The target is a RidA family protein from Rhodospirillales. Its site is a mostly helical surface, where a cluster of hydrophobic side chains lies among charged ones beside an acidic loop.

Target sequence: MKMINHQPATVHKPFSAYALATEVQDATRWLHISGQVGADSDGNPVEGIEGQLEAIFFKLGEILKEAGMDRTNLVKITIFLTRAEDAGVMRKVRDRFMAGHLCASSLLIVAGLSSPNWLAEVEAVAAA

The starting binder is a nanobody (VHH) of 116 residues: QVQLVESGGGLVRTGGSLRLSCAASGSDLEDLIFKWYRQAPGLQREWIATIFITGHTDYASSVEGRFTGSRENEETVYLYLNNLEPEDTAVYYCEVVYFSTGVSYWGQGTQVTVSS

Residues are numbered sequentially along each chain, not by an antibody scheme. All structures here are predicted, and every verdict on binding is calculated from them, not measured. Each candidate is made from the best design so far, the incumbent, and compared with it.

The first candidate changes T to W at position 101 in CDR3, where the threonine only grazes the target's R71. The mutant should bind the target less avidly than the incumbent. It has no reliable modelled pose, so contacts do not explain the loss.

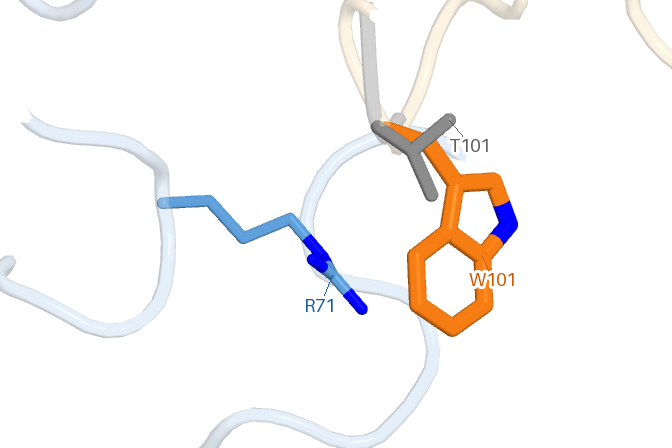
T to W at position 101 beside the target's R71, with the old side chain in gray, the new one in orange and target residues in blue. In every panel, a dashed line is a polar contact in that particular model; the text goes by what most predictions agree on, which may be fewer bonds.

In CDR2, H to K at position 56 replaces a ring that rests on the target's V46. The substitution is predicted to make for a far worse binder. No dependable pose emerges, but a flexible, charged lysine is plausibly a poor cover for a valine.

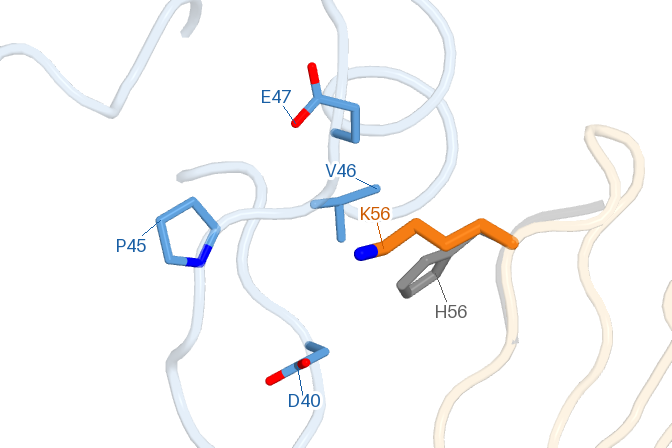
H to K at position 56, overlaid on the incumbent's pose near the target's D40, P45, V46 and E47.

S to Y at position 100 enlarges a CDR3 residue that lies against the target's F97. With tyrosine in place, the target is expected to be engaged far worse than by the incumbent. The placement of this candidate is uncertain, and the ring may simply need more room than the serine's spot offers.

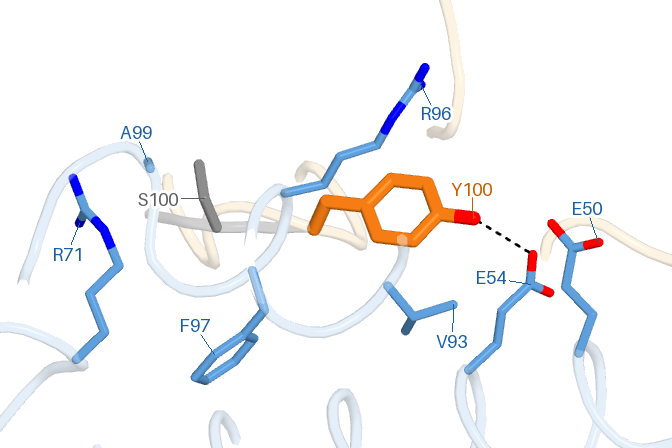
S to Y at position 100, with target residues including R71, V93, R96 and F97.

I to W at position 33 alters a CDR1 side chain in contact with the target's F58. This mutant should bind much less avidly than the incumbent. Its new contacts cannot be assigned, though the bulky indole probably crowds that phenylalanine.

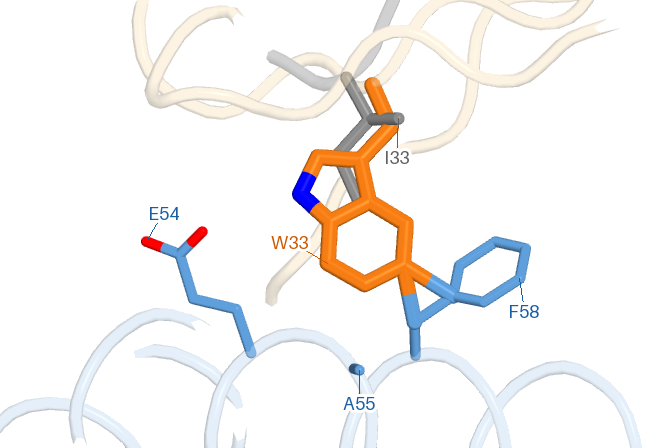
I to W at position 33, with the target's E54, A55 and F58.

F to Y at position 99 adds a hydroxyl to a CDR3 ring nestled among the target's E54, F57, F58, V93, R96 and F97. In the prediction, this makes for a far worse binder. There is no trustworthy pose, but a likely cause is the cost of burying a polar group in a largely hydrophobic pocket.

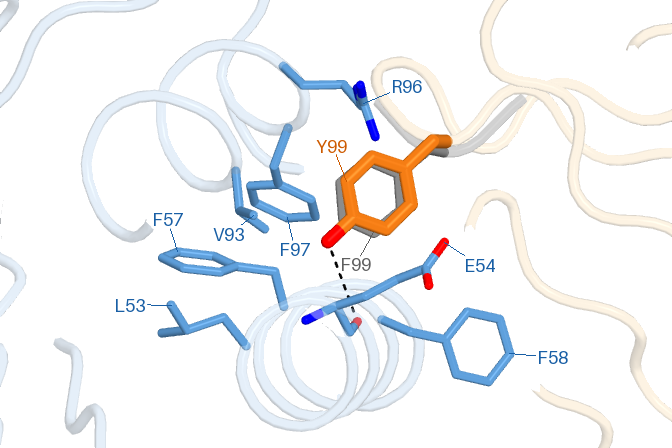
F to Y at position 99, with target residues including F57, F58, V93 and F97.

F to I at position 99 trades the same ring, seated in the same pocket, for a branched aliphatic chain. With isoleucine there, modelled engagement of the target is far poorer than the incumbent's. The complex is again ill defined. Hydrophobicity alone seems insufficient, perhaps because isoleucine lacks the reach and flat face of phenylalanine.

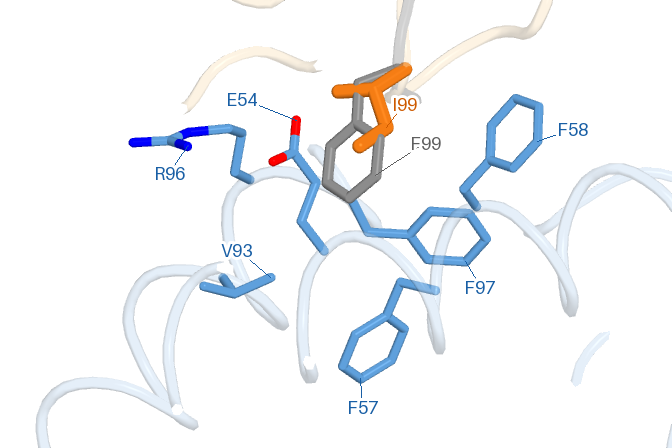
F to I at position 99, overlaid on the incumbent's pose among the target's E54, F57, F58, V93, R96 and F97.

I to P at position 53 affects a CDR2 residue that touches the target's E54 and R96 and hydrogen bonds to that glutamate through its backbone. The mutant should bind far less avidly than the incumbent. It cannot be placed with confidence. Proline has no amide hydrogen and restricts the backbone, so it could both remove the bond and distort the loop.

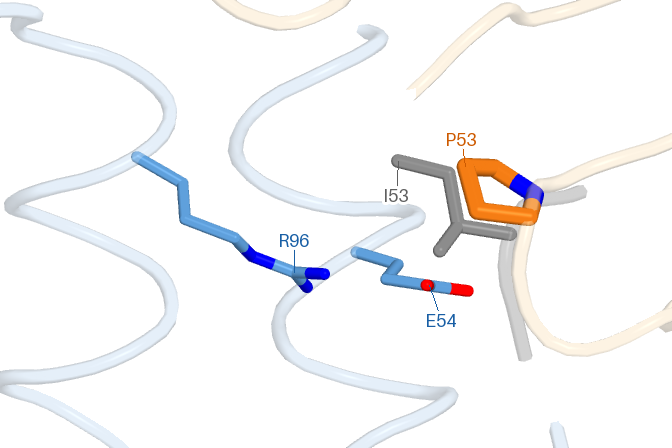
I to P at position 53, with the target's E54 and R96.

D to Q at position 58 removes a CDR2 charge that sits near the like charges of the target's D40 and D42. The aspartate also contacts the target's D40 and S41, hydrogen bonding to the serine's backbone and side chain. Glutamine makes for a far worse binder, as computed. No firm pose results, which suggests that the hydrogen bonds are worth more than any relief from repulsion.

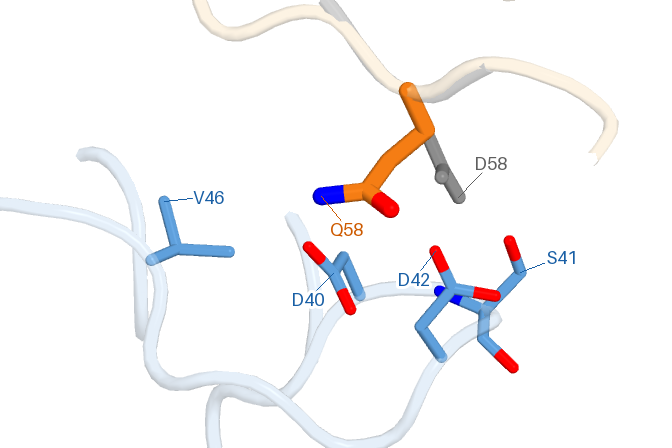
D to Q at position 58, overlaid on the incumbent's pose near the target's D40, S41, D42 and V46.

Next door in CDR2, Y to W at position 59 changes a residue that just brushes the target's S41 and D42. With tryptophan in place, the target should be engaged about as well as by the incumbent, which is retained. The new ring makes the same glancing contacts, so the position appears peripheral.

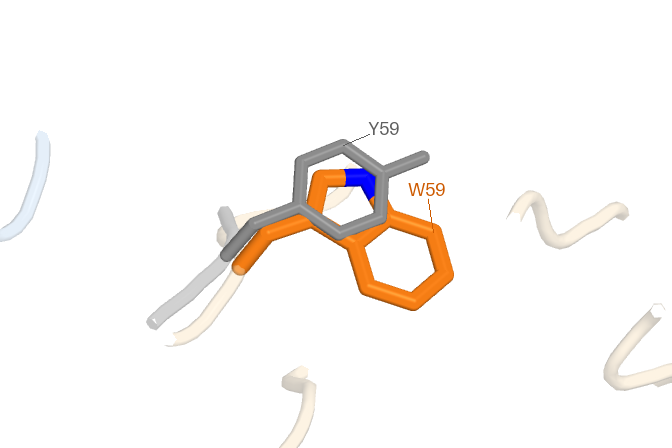
Y to W at position 59, with no target residue near enough to be drawn.

D to Y at position 58 puts an aromatic ring in place of the aspartate that bonds to the target's S41. The mutant is expected to bind much less avidly than the incumbent. Its pose is unreliable, but tyrosine is probably too large to reproduce those short-range bonds.

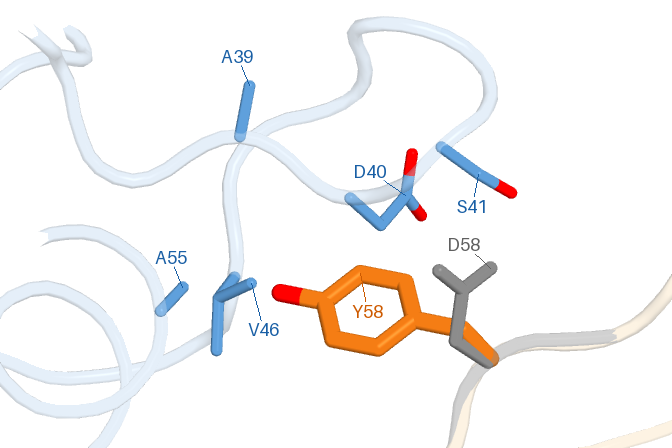
D to Y at position 58, overlaid on the incumbent's pose with target residues including D40, S41 and V46.

G to F at position 102 adds a side chain in CDR3, where the glycine scarcely reaches the target's K65. The substitution makes for a better predicted binder, and this candidate becomes the incumbent. The new ring lies on the target's F58, G61 and E62. It likely extends the hydrophobic contact over a stretch of helix that G61, having no side chain, leaves open.

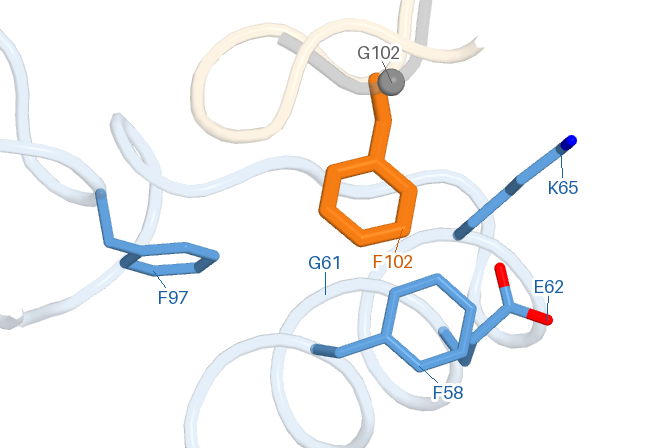
G to F at position 102, with the target's F58, G61, E62, K65 and F97.

On this background, D to E at position 58 lengthens the acid that meets the target's D40 and S41. With glutamate in place, the target is predicted to be engaged about as well as by the incumbent, so aspartate stays. Glutamate still touches D40 and keeps the hydrogen bonds to S41, without the close approach of like charges. Those bonds seem to matter more than the repulsion does.

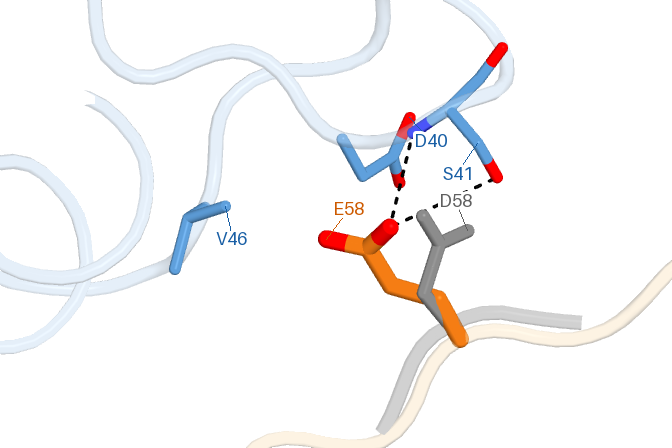
D to E at position 58, with the target's D40, S41 and V46.

F to Q at position 99 swaps an amide for the ring held by the target's F57, F58, V93, F97 and their neighbours. The mutant should bind far less avidly than the incumbent. No credible pose is found. Glutamine presumably underfills the pocket and brings polar atoms into it.

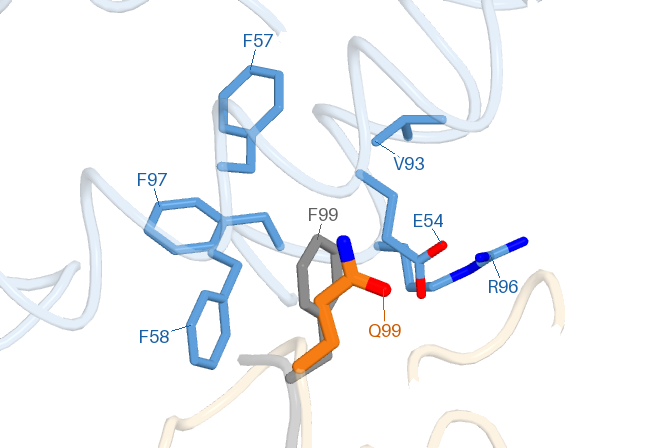
F to Q at position 99, with the target's E54, F57, F58, V93, R96 and F97.

I to V at position 33 trims one carbon from the CDR1 residue that leans on the target's F58. This makes for a far better binder in the model, and the candidate takes over as incumbent, carrying F102 with it. Valine keeps the contact with F58, and the binder's V97 now meets that ring too. The shorter chain may let the surfaces settle closer, which would also fit the result with tryptophan.

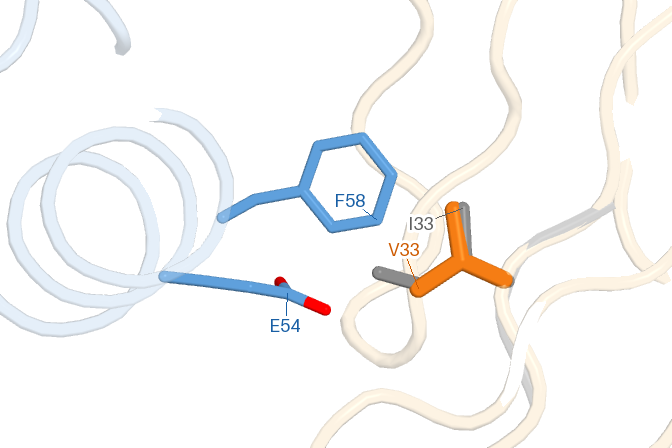
I to V at position 33, with the target's E54 and F58.

T to W at position 101 is now made in this incumbent, whose threonine lightly touches the target's D70 and R71. With tryptophan in place, the target should be engaged worse than by the incumbent. The indole does rest against R71, so the contacts leave the loss unexplained. The same result on two backgrounds suggests that this part of CDR3 accommodates such bulk poorly.

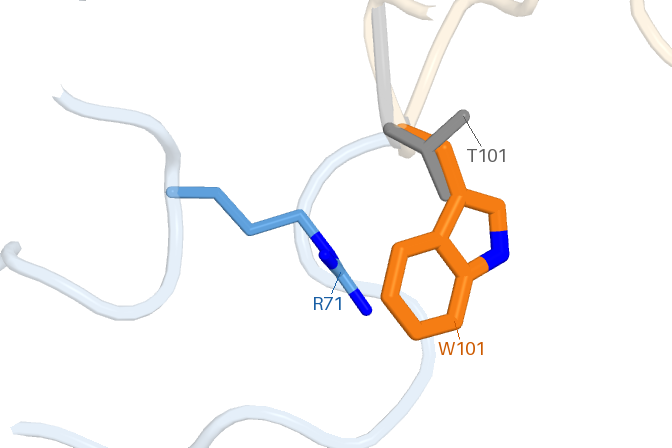
T to W at position 101, with the target's R71.

D to N at position 58 replaces the carboxylate that touches the target's D40 and bonds to its S41 with an amide of similar size. The mutant should bind far less avidly than the incumbent. Asparagine still touches D40 but loses the hydrogen bonds to S41. Since glutamate is tolerated and neither amide is, the serine probably needs a carboxylate as its acceptor.

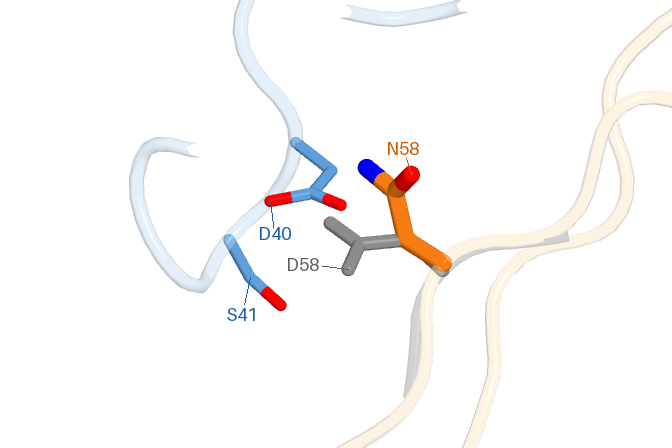
D to N at position 58, with the target's D40 and S41.

F to G at position 102 restores the original glycine, removing the ring that covers the target's F58, G61 and E62. The reversal is computed to make for a far worse binder. Glycine forms a backbone hydrogen bond to the target's K65, but the ring's contacts are gone, and the binder's S100 no longer rests on the target's R71. The phenylalanine thus appears to remain important alongside the binder's V33, possibly steadying CDR3 as well as covering the helix.

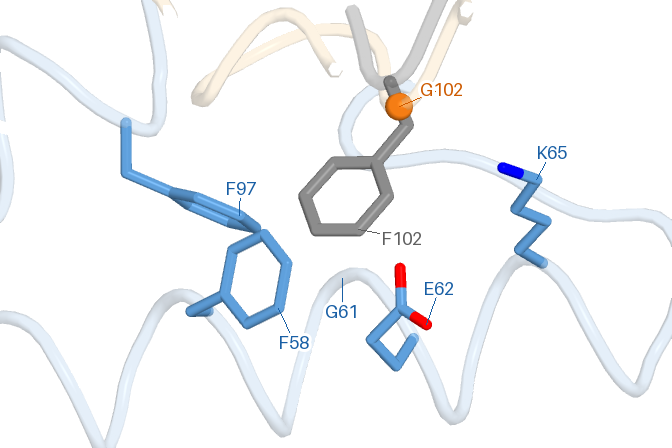
F to G at position 102, with the target's F58, G61, E62, K65 and F97.

The best design overall carries G to F at position 102 and I to V at position 33. Its interface is modelled with confidence, and it is predicted to bind far better than the starting nanobody.

Final sequence: QVQLVESGGGLVRTGGSLRLSCAASGSDLEDLVFKWYRQAPGLQREWIATIFITGHTDYASSVEGRFTGSRENEETVYLYLNNLEPEDTAVYYCEVVYFSTFVSYWGQGTQVTVSS

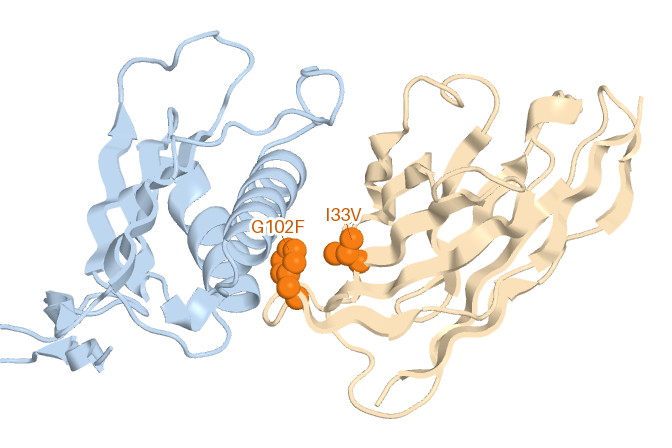
The whole final complex, with the target in pale blue, the binder in pale orange and the side chains that differ from the start as orange spheres.

The predictions favor a binder that fits closely around the target's F58 and the adjoining hydrophobic pocket. On the binder, that means phenylalanine at position 99 to fill the pocket, phenylalanine at 102 to cover the helix, and a compact valine at 33, with F52 and V97 also meeting the target's F58.

Around that core, they favor a carboxylate at binder position 58 for the target's S41, despite the acids nearby, a backbone at 53 that can hydrogen bond to the target's E54, and histidine over lysine at 56. In the final model, the binder's T54 also hydrogen bonds to the target's E54, and its D31 and K35 form salt bridges with the target's R96 and E62 respectively, though no candidate tests these. Binder position 59 accepts either tyrosine or tryptophan.

The predictions disfavor large aromatics at binder positions 33, 100 and 101, proline at 53, neutral replacements at 58, glycine at 102, and a smaller or more polar side chain at 99.